# Editing a minibinder against an Aequorivita HTH protein

The target is a putative transcription regulator containing an HTH domain, from Aequorivita sublithincola.

Target sequence: MYQFIRPLTFASLDLRENNKELLSWLAKRAKEFSMPEPHPIEAIKFMMEQRGINDKDLGVIIKSRSRVSEVLNLKRPLSLEMIKKIHKHLKIPADILIRDYELSV

Starting minibinder: MSEKKEIIKEFAELFDENNLGYDDVLEELKEVKKEIMKNDDLSEEEKKEFEKAIDKLIREVFIFFVWIKLYERRQ

Computed backbone of the complex, before any changes:
Amino acid sequence: MYQFIRPLTFASLDLRENNKELLSWLAKRAKEFSMPEPHPIEAIKFMMEQRGINDKDLGVIIKSRSRVSEVLNLKRPLSLEMIKKIHKHLKIPADILIRDYELSV
Amino acid sequence: MSEKKEIIKEFAELFDENNLGYDDVLEELKEVKKEIMKNDDLSEEEKKEFEKAIDKLIREVFIFFVWIKLYERRQ
């Protein structure tokens, strides 16, 4: 049976004091409640926003500017090659990126 | 479903109250991982268990922040 080794005892580490209590609370709540994995394209859009990158920048990352709009608008699936590059450069968990999803509307 | 929305709201309010965005929380968790790996009082096996737990938490934090963004969009 897996348990947190102690409830993430941040207090024993040299971290900022107010962040220690917040992180401990976060870890406890995350353990009690797991959210479903998000849609892969929504995860990509989130990280693009966090990094301030646009569609052109994503095209550089996946080495295909012509496919970016189709991928982001659910007209084209992520290829394995795209998944590898996005995982490497945006640090999105690969298990989220490989999830099946419906194309088009 | 409404239970999950309450958890998302609770997380969003907590982070907002502390002026913490996704990158702030991520960097703190990375620092925790570094401190664990430097801790001479931990065995190699304990370090691996802590690293695994921290990596799992980093993943869950990413998921929560995506849902916070999606929730804000629907409100």

Every structure and outcome here is a model's prediction, and none rests on a binding measurement.

1. The mutant N39R, E49K, L70P ranks lower than the starting design, which remains the incumbent. In the binder's loop, R39 reaches target L13, while K49 makes no steady contact. L70 in helix 3 lay against target E42, but P70 does not, and the nearby salt bridges from binder K69 and R73 to target E49 and E42 disappear. Proline may disturb this end of the helix, though the edit is not tested alone.

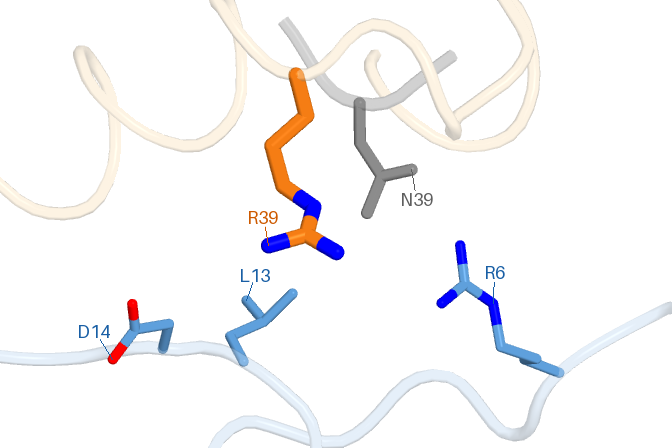
Binder edit N39R with target R6, L13 and D14; in the close-ups, the old side chain is gray, the new one orange and the target blue. In every panel, a dashed line is a polar contact in that particular model; the discussion ignores those that don't recur across predictions.

2. F64M is favored by the calculation and becomes the incumbent. In helix 3, F64 touched target A30 and M35; methionine keeps only M35. Elsewhere, binder E35, I36 and I54 gain contacts with target L15, L13 and F10, respectively. A flexible nonpolar chain may let the helices settle better than a rigid ring does.

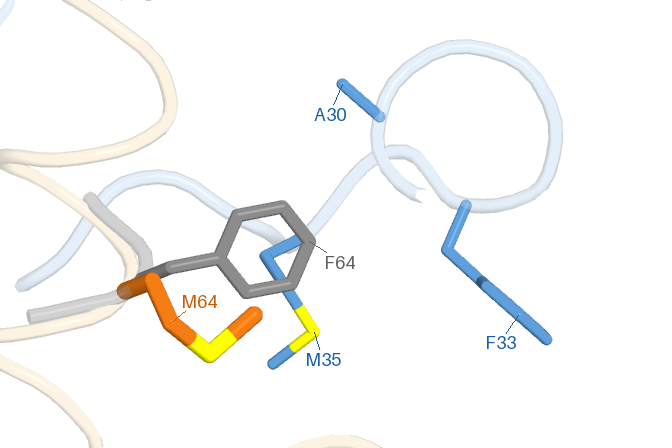
Binder edit F64M beside target A30, F33 and M35.

3. With W67I, predicted binding is weaker, and the edit is dropped. The helix 3 tryptophan covered target M35, P36 and P38 and hydrogen-bonded to the P36 backbone. Isoleucine still meets M35 and P36, but it falls short of P38 and has no side-chain donor. This target loop appears to reward both the breadth of the indole ring and its NH.

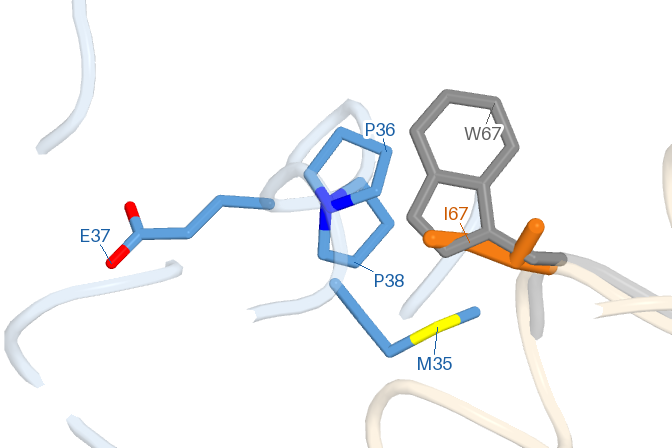
Binder edit W67I with target M35, P36, E37 and P38.

4. The mutant E35Y, F62V, W67I ranks far lower and is discarded. The model cannot place it reliably, so its contacts are unknown. In the incumbent, binder E35 touches target L15, and F62 in helix 3 sits among target A43, F46, M47, I92, P93 and I96. Valine would probably underfill that hydrophobic pocket, adding to the known cost of W67I, but each edit's share is unresolved.

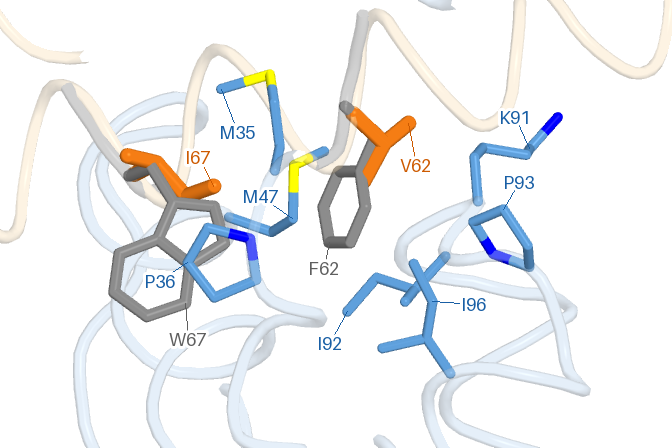
Binder edits F62V and W67I, with target residues including M35, P36, M47, I92 and I96.

5. N39R, E60T and K69A together leave the ranking about level, so the incumbent stays. Binder R39 rests on target L13 but approaches the like charge of target R6. In helix 3, T60 meets target F33, where E60 only grazed A30 and M35, and A69 trades a salt bridge with target E49 for contact with F46. The gains and losses may simply cancel.

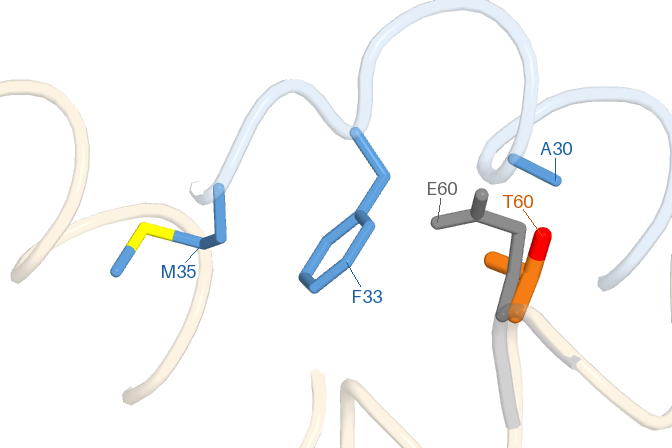
Binder edit E60T near target A30, F33 and M35.

6. The mutant I7E, F11H, F50L is more likely to bind, by the model, and all three edits are carried forward. In helix 1, E7 keeps isoleucine's contact with target F33 and adds hydrogen bonds to the side chain and backbone of S34. F11 lay on target W25, L26 and R29; H11 instead meets R29, E32 and F33, hydrogen-bonding to the R29 backbone. In helix 3, L50 retains target L8 and L13 but leaves F10. Polar groups plausibly suit the exposed edge around target S34, although no edit can be credited alone.

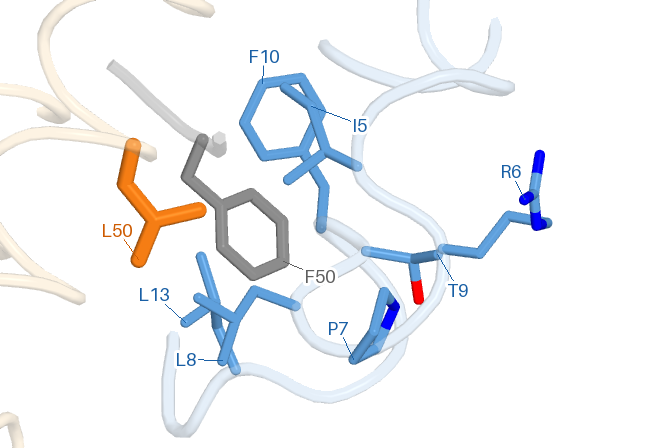
Binder edit F50L with target residues including L8, F10 and L13.

7. E7Q makes no appreciable difference to predicted binding and is not kept. Glutamine preserves the contact with target F33 and the hydrogen bonds to S34. Binder position 7 therefore seems to need hydrogen bonding more than negative charge.

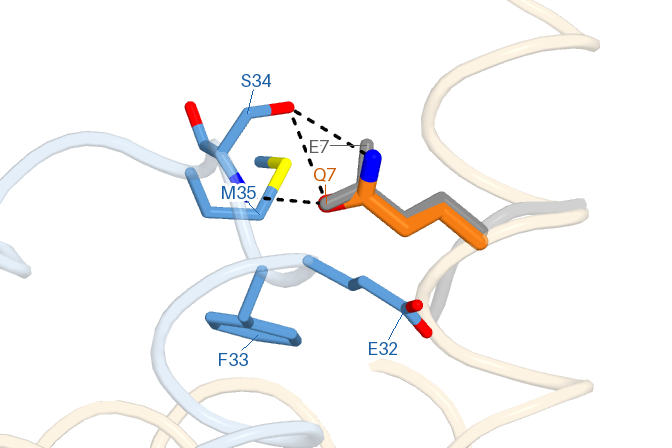
Binder edit E7Q with target E32, F33, S34 and M35.

8. The calculation strongly disfavors L26W, L57T, W67V, and the incumbent stands. The binder shifts: W26 in helix 2 reaches target K91, where leucine only brushed R51, and T57 in helix 3 exchanges target L26 for L23 and A27. V67 loses target P36 and P38, including the backbone hydrogen bond, and binder E7 lets go of target S34. Losing the tryptophan probably contributes, given the result for W67I.

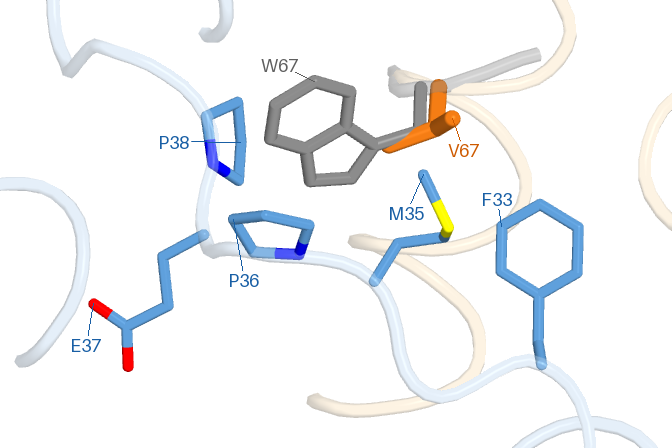
Binder edit W67V beside target F33 and M35 through P38.

9. L50Y ranks about the same, so leucine stays. Tyrosine keeps the contacts with target L8 and L13 and adds a hydrogen bond to S12. An extra bond need not help, perhaps because water serves these polar groups equally well.

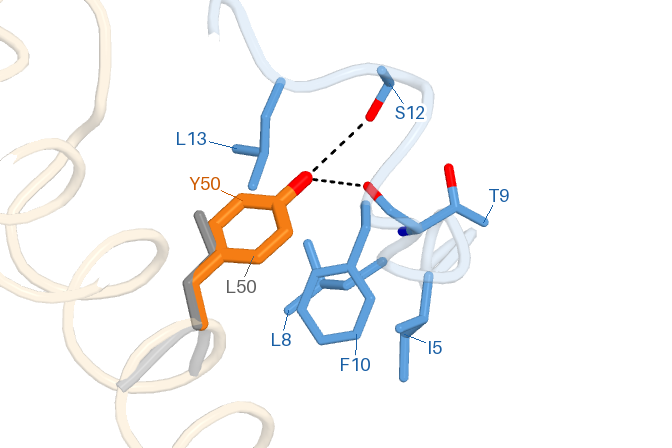
Binder edit L50Y with target residues including L8, S12 and L13.

10. Predicted binding is weaker for M64S, which is set aside. In the incumbent, M64 now lies against target R29, A30 and F33, whereas serine hardly reaches F33. The binder moves, and its E7 loses the hydrogen bonds to target S34. Since methionine also outranks phenylalanine, this site seems to prefer nonpolar bulk that can adjust its shape.

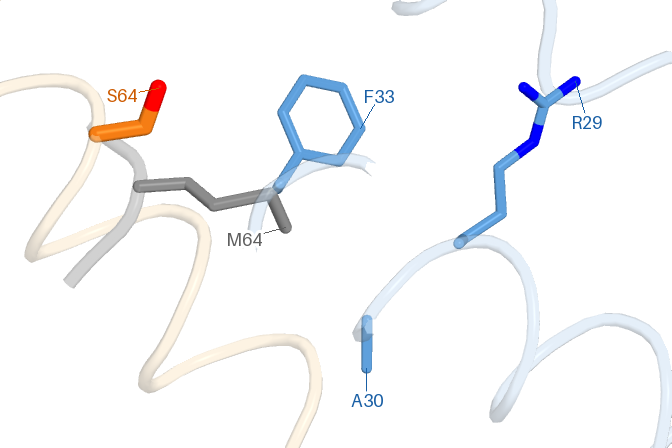
Binder edit M64S with target R29, A30 and F33.

11. The mutant F15A, M64E, W67V is much less likely to bind, by the model, and is dropped. A15 in helix 1 gives up phenylalanine's contacts with target W25 and L26. E64 forms a salt bridge with target R29 and touches M35 but leaves A30 and F33, while V67 retains only M35. The binder shifts, and the new charge pair evidently cannot offset so much lost nonpolar contact.

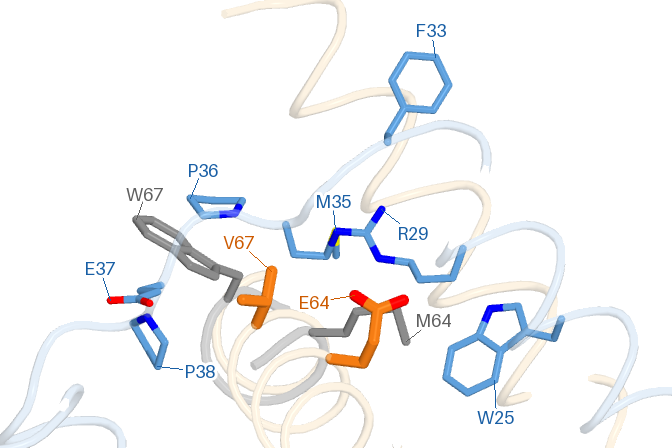
Binder edits W67V and M64E, with target residues including R29, F33, M35 and P36.

12. F15Y, R59P and F62R together rank far lower, leaving the incumbent in place. No trustworthy arrangement of the complex emerges. In the incumbent, binder F15 contacts target W25 and L26, R59 pairs with target E37 and D95, and F62 fills the hydrophobic pocket. Proline removes the charge needed for those salt bridges and may distort helix 3, while arginine would bring charge into the pocket. Either could be damaging, and the tyrosine's effect is unknown.

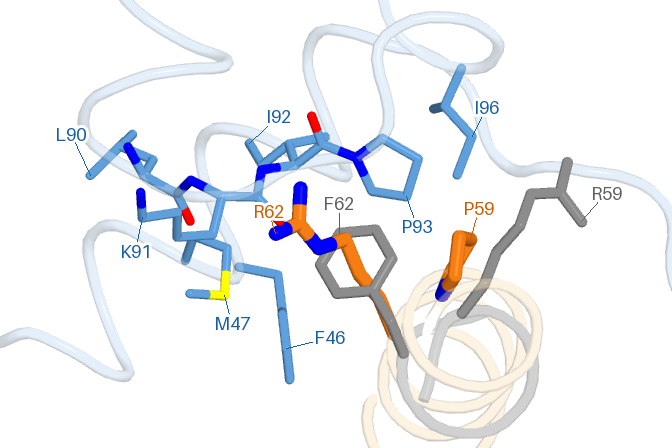
Binder edits F62R and R59P, laid onto the earlier design's pose, with target residues including F46, M47, I92, P93 and I96.

13. Predicted binding is stronger for N18R, E28F, N39R, which becomes the incumbent. In helix 1, R18 lies against target W25, which asparagine only skimmed, and forms a salt bridge with E21. In helix 2, F28 extends glutamate's contact with target L22 to N19, L23 and L26, a leucine-rich patch suited to an aromatic ring. R39 settles against target D14. It also appeared in mutants that did not improve, so the other edits are tempting explanations, but none is isolated.

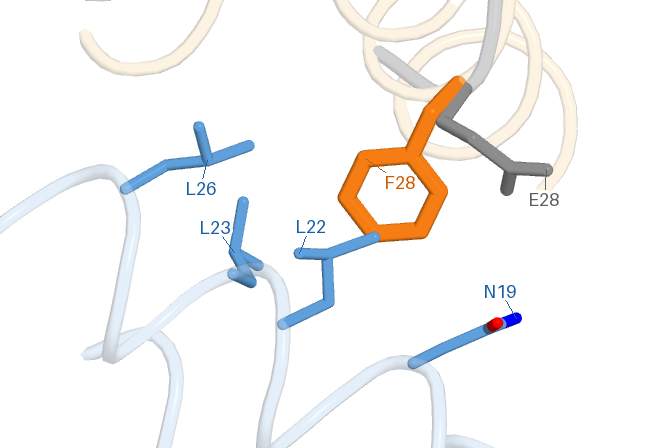
Binder edit E28F with target N19, L22, L23 and L26.

14. The mutant D41W, L42W, M64Y is heavily disfavored by the calculation and is not kept. In the binder's loop, W41 makes no steady contact, just like the aspartate, and W42 meets target N19 where leucine grazed L13. Y64 keeps target F33 but loses R29 and A30. The binder shifts, separating its E7 from target S34. A ring may again fit poorly at position 64, though the tryptophans could also be responsible.

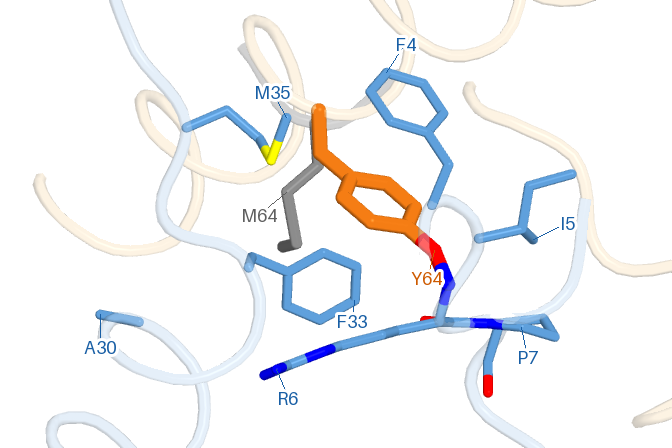
Binder edit M64Y with target residues including A30, F33 and M35.

15. K4E, R18N and V25L together rank lower, and the incumbent holds. Binder E4 still touches target M35, and L25 still touches target L26. N18, however, loses the salt bridge with target E21 and most of the contact with W25, while binder F28 slips off target L26. This fits a useful role for R18 without proving it.

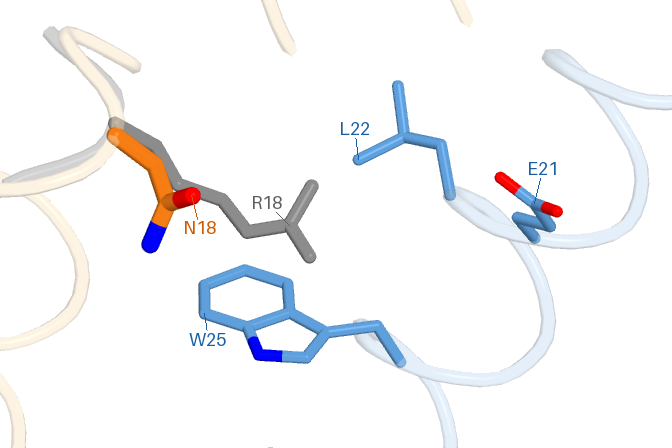
Binder edit R18N with target E21, L22 and W25.

16. K4N leaves predicted binding essentially unchanged and is not adopted. Near the start of helix 1, asparagine touches target M35 as lysine did, suggesting that this contact does not depend on positive charge.

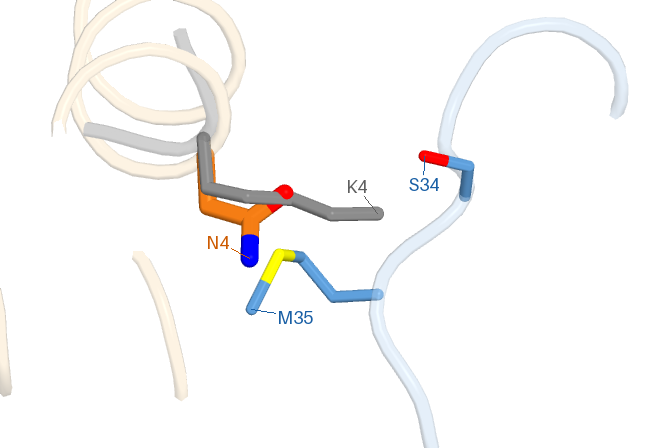
Binder edit K4N beside target S34 and M35.

The best design overall is mutant 13, which carries I7E, F11H, N18R, E28F, N39R, F50L and F64M. It ranks far higher than the start, and its interface is predicted with confidence.

Final minibinder: MSEKKEEIKEHAELFDERNLGYDDVLEFLKEVKKEIMKRDDLSEEEKKELEKAIDKLIREVFIMFVWIKLYERRQ

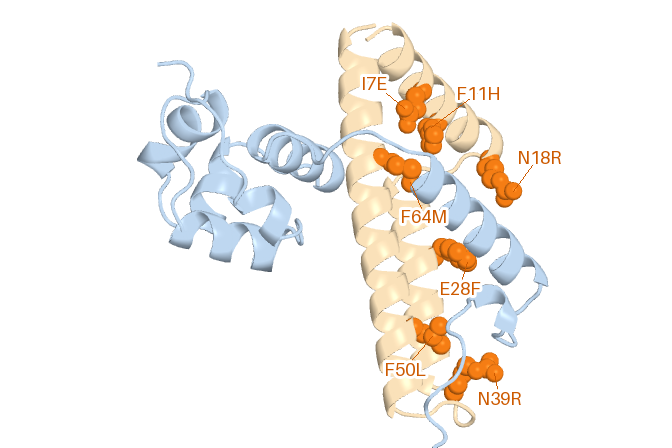
The whole final complex, with the target pale blue, the binder pale orange and the side chains that differ from the start as orange spheres.

The predictions favor a nonpolar core built on binder helix 3. The clearest preferences, from single edits, are tryptophan at 67, covering target M35 to P38 and bonding to the P36 backbone, and flexible methionine at 64, against target R29, A30 and F33. Evidence from combined edits supports phenylalanine at 62 for the pocket around target F46, M47 and I96, and at 15 and 28 for the surface formed by target L22, L23, W25 and L26.

Around that core, the favored design has matched polar partners: a hydrogen-bonding residue at binder position 7 for target S34, histidine at 11 near target R29, R18 for target E21, and R59 for target E37 and D95. Binder positions 4 and 50 tolerate some variation. The predictions argue against shrinking W67 or placing serine or a rigid ring at 64. Less directly, they caution against small or charged residues at 62, proline in helix 3, and giving up nonpolar contact to gain a salt bridge.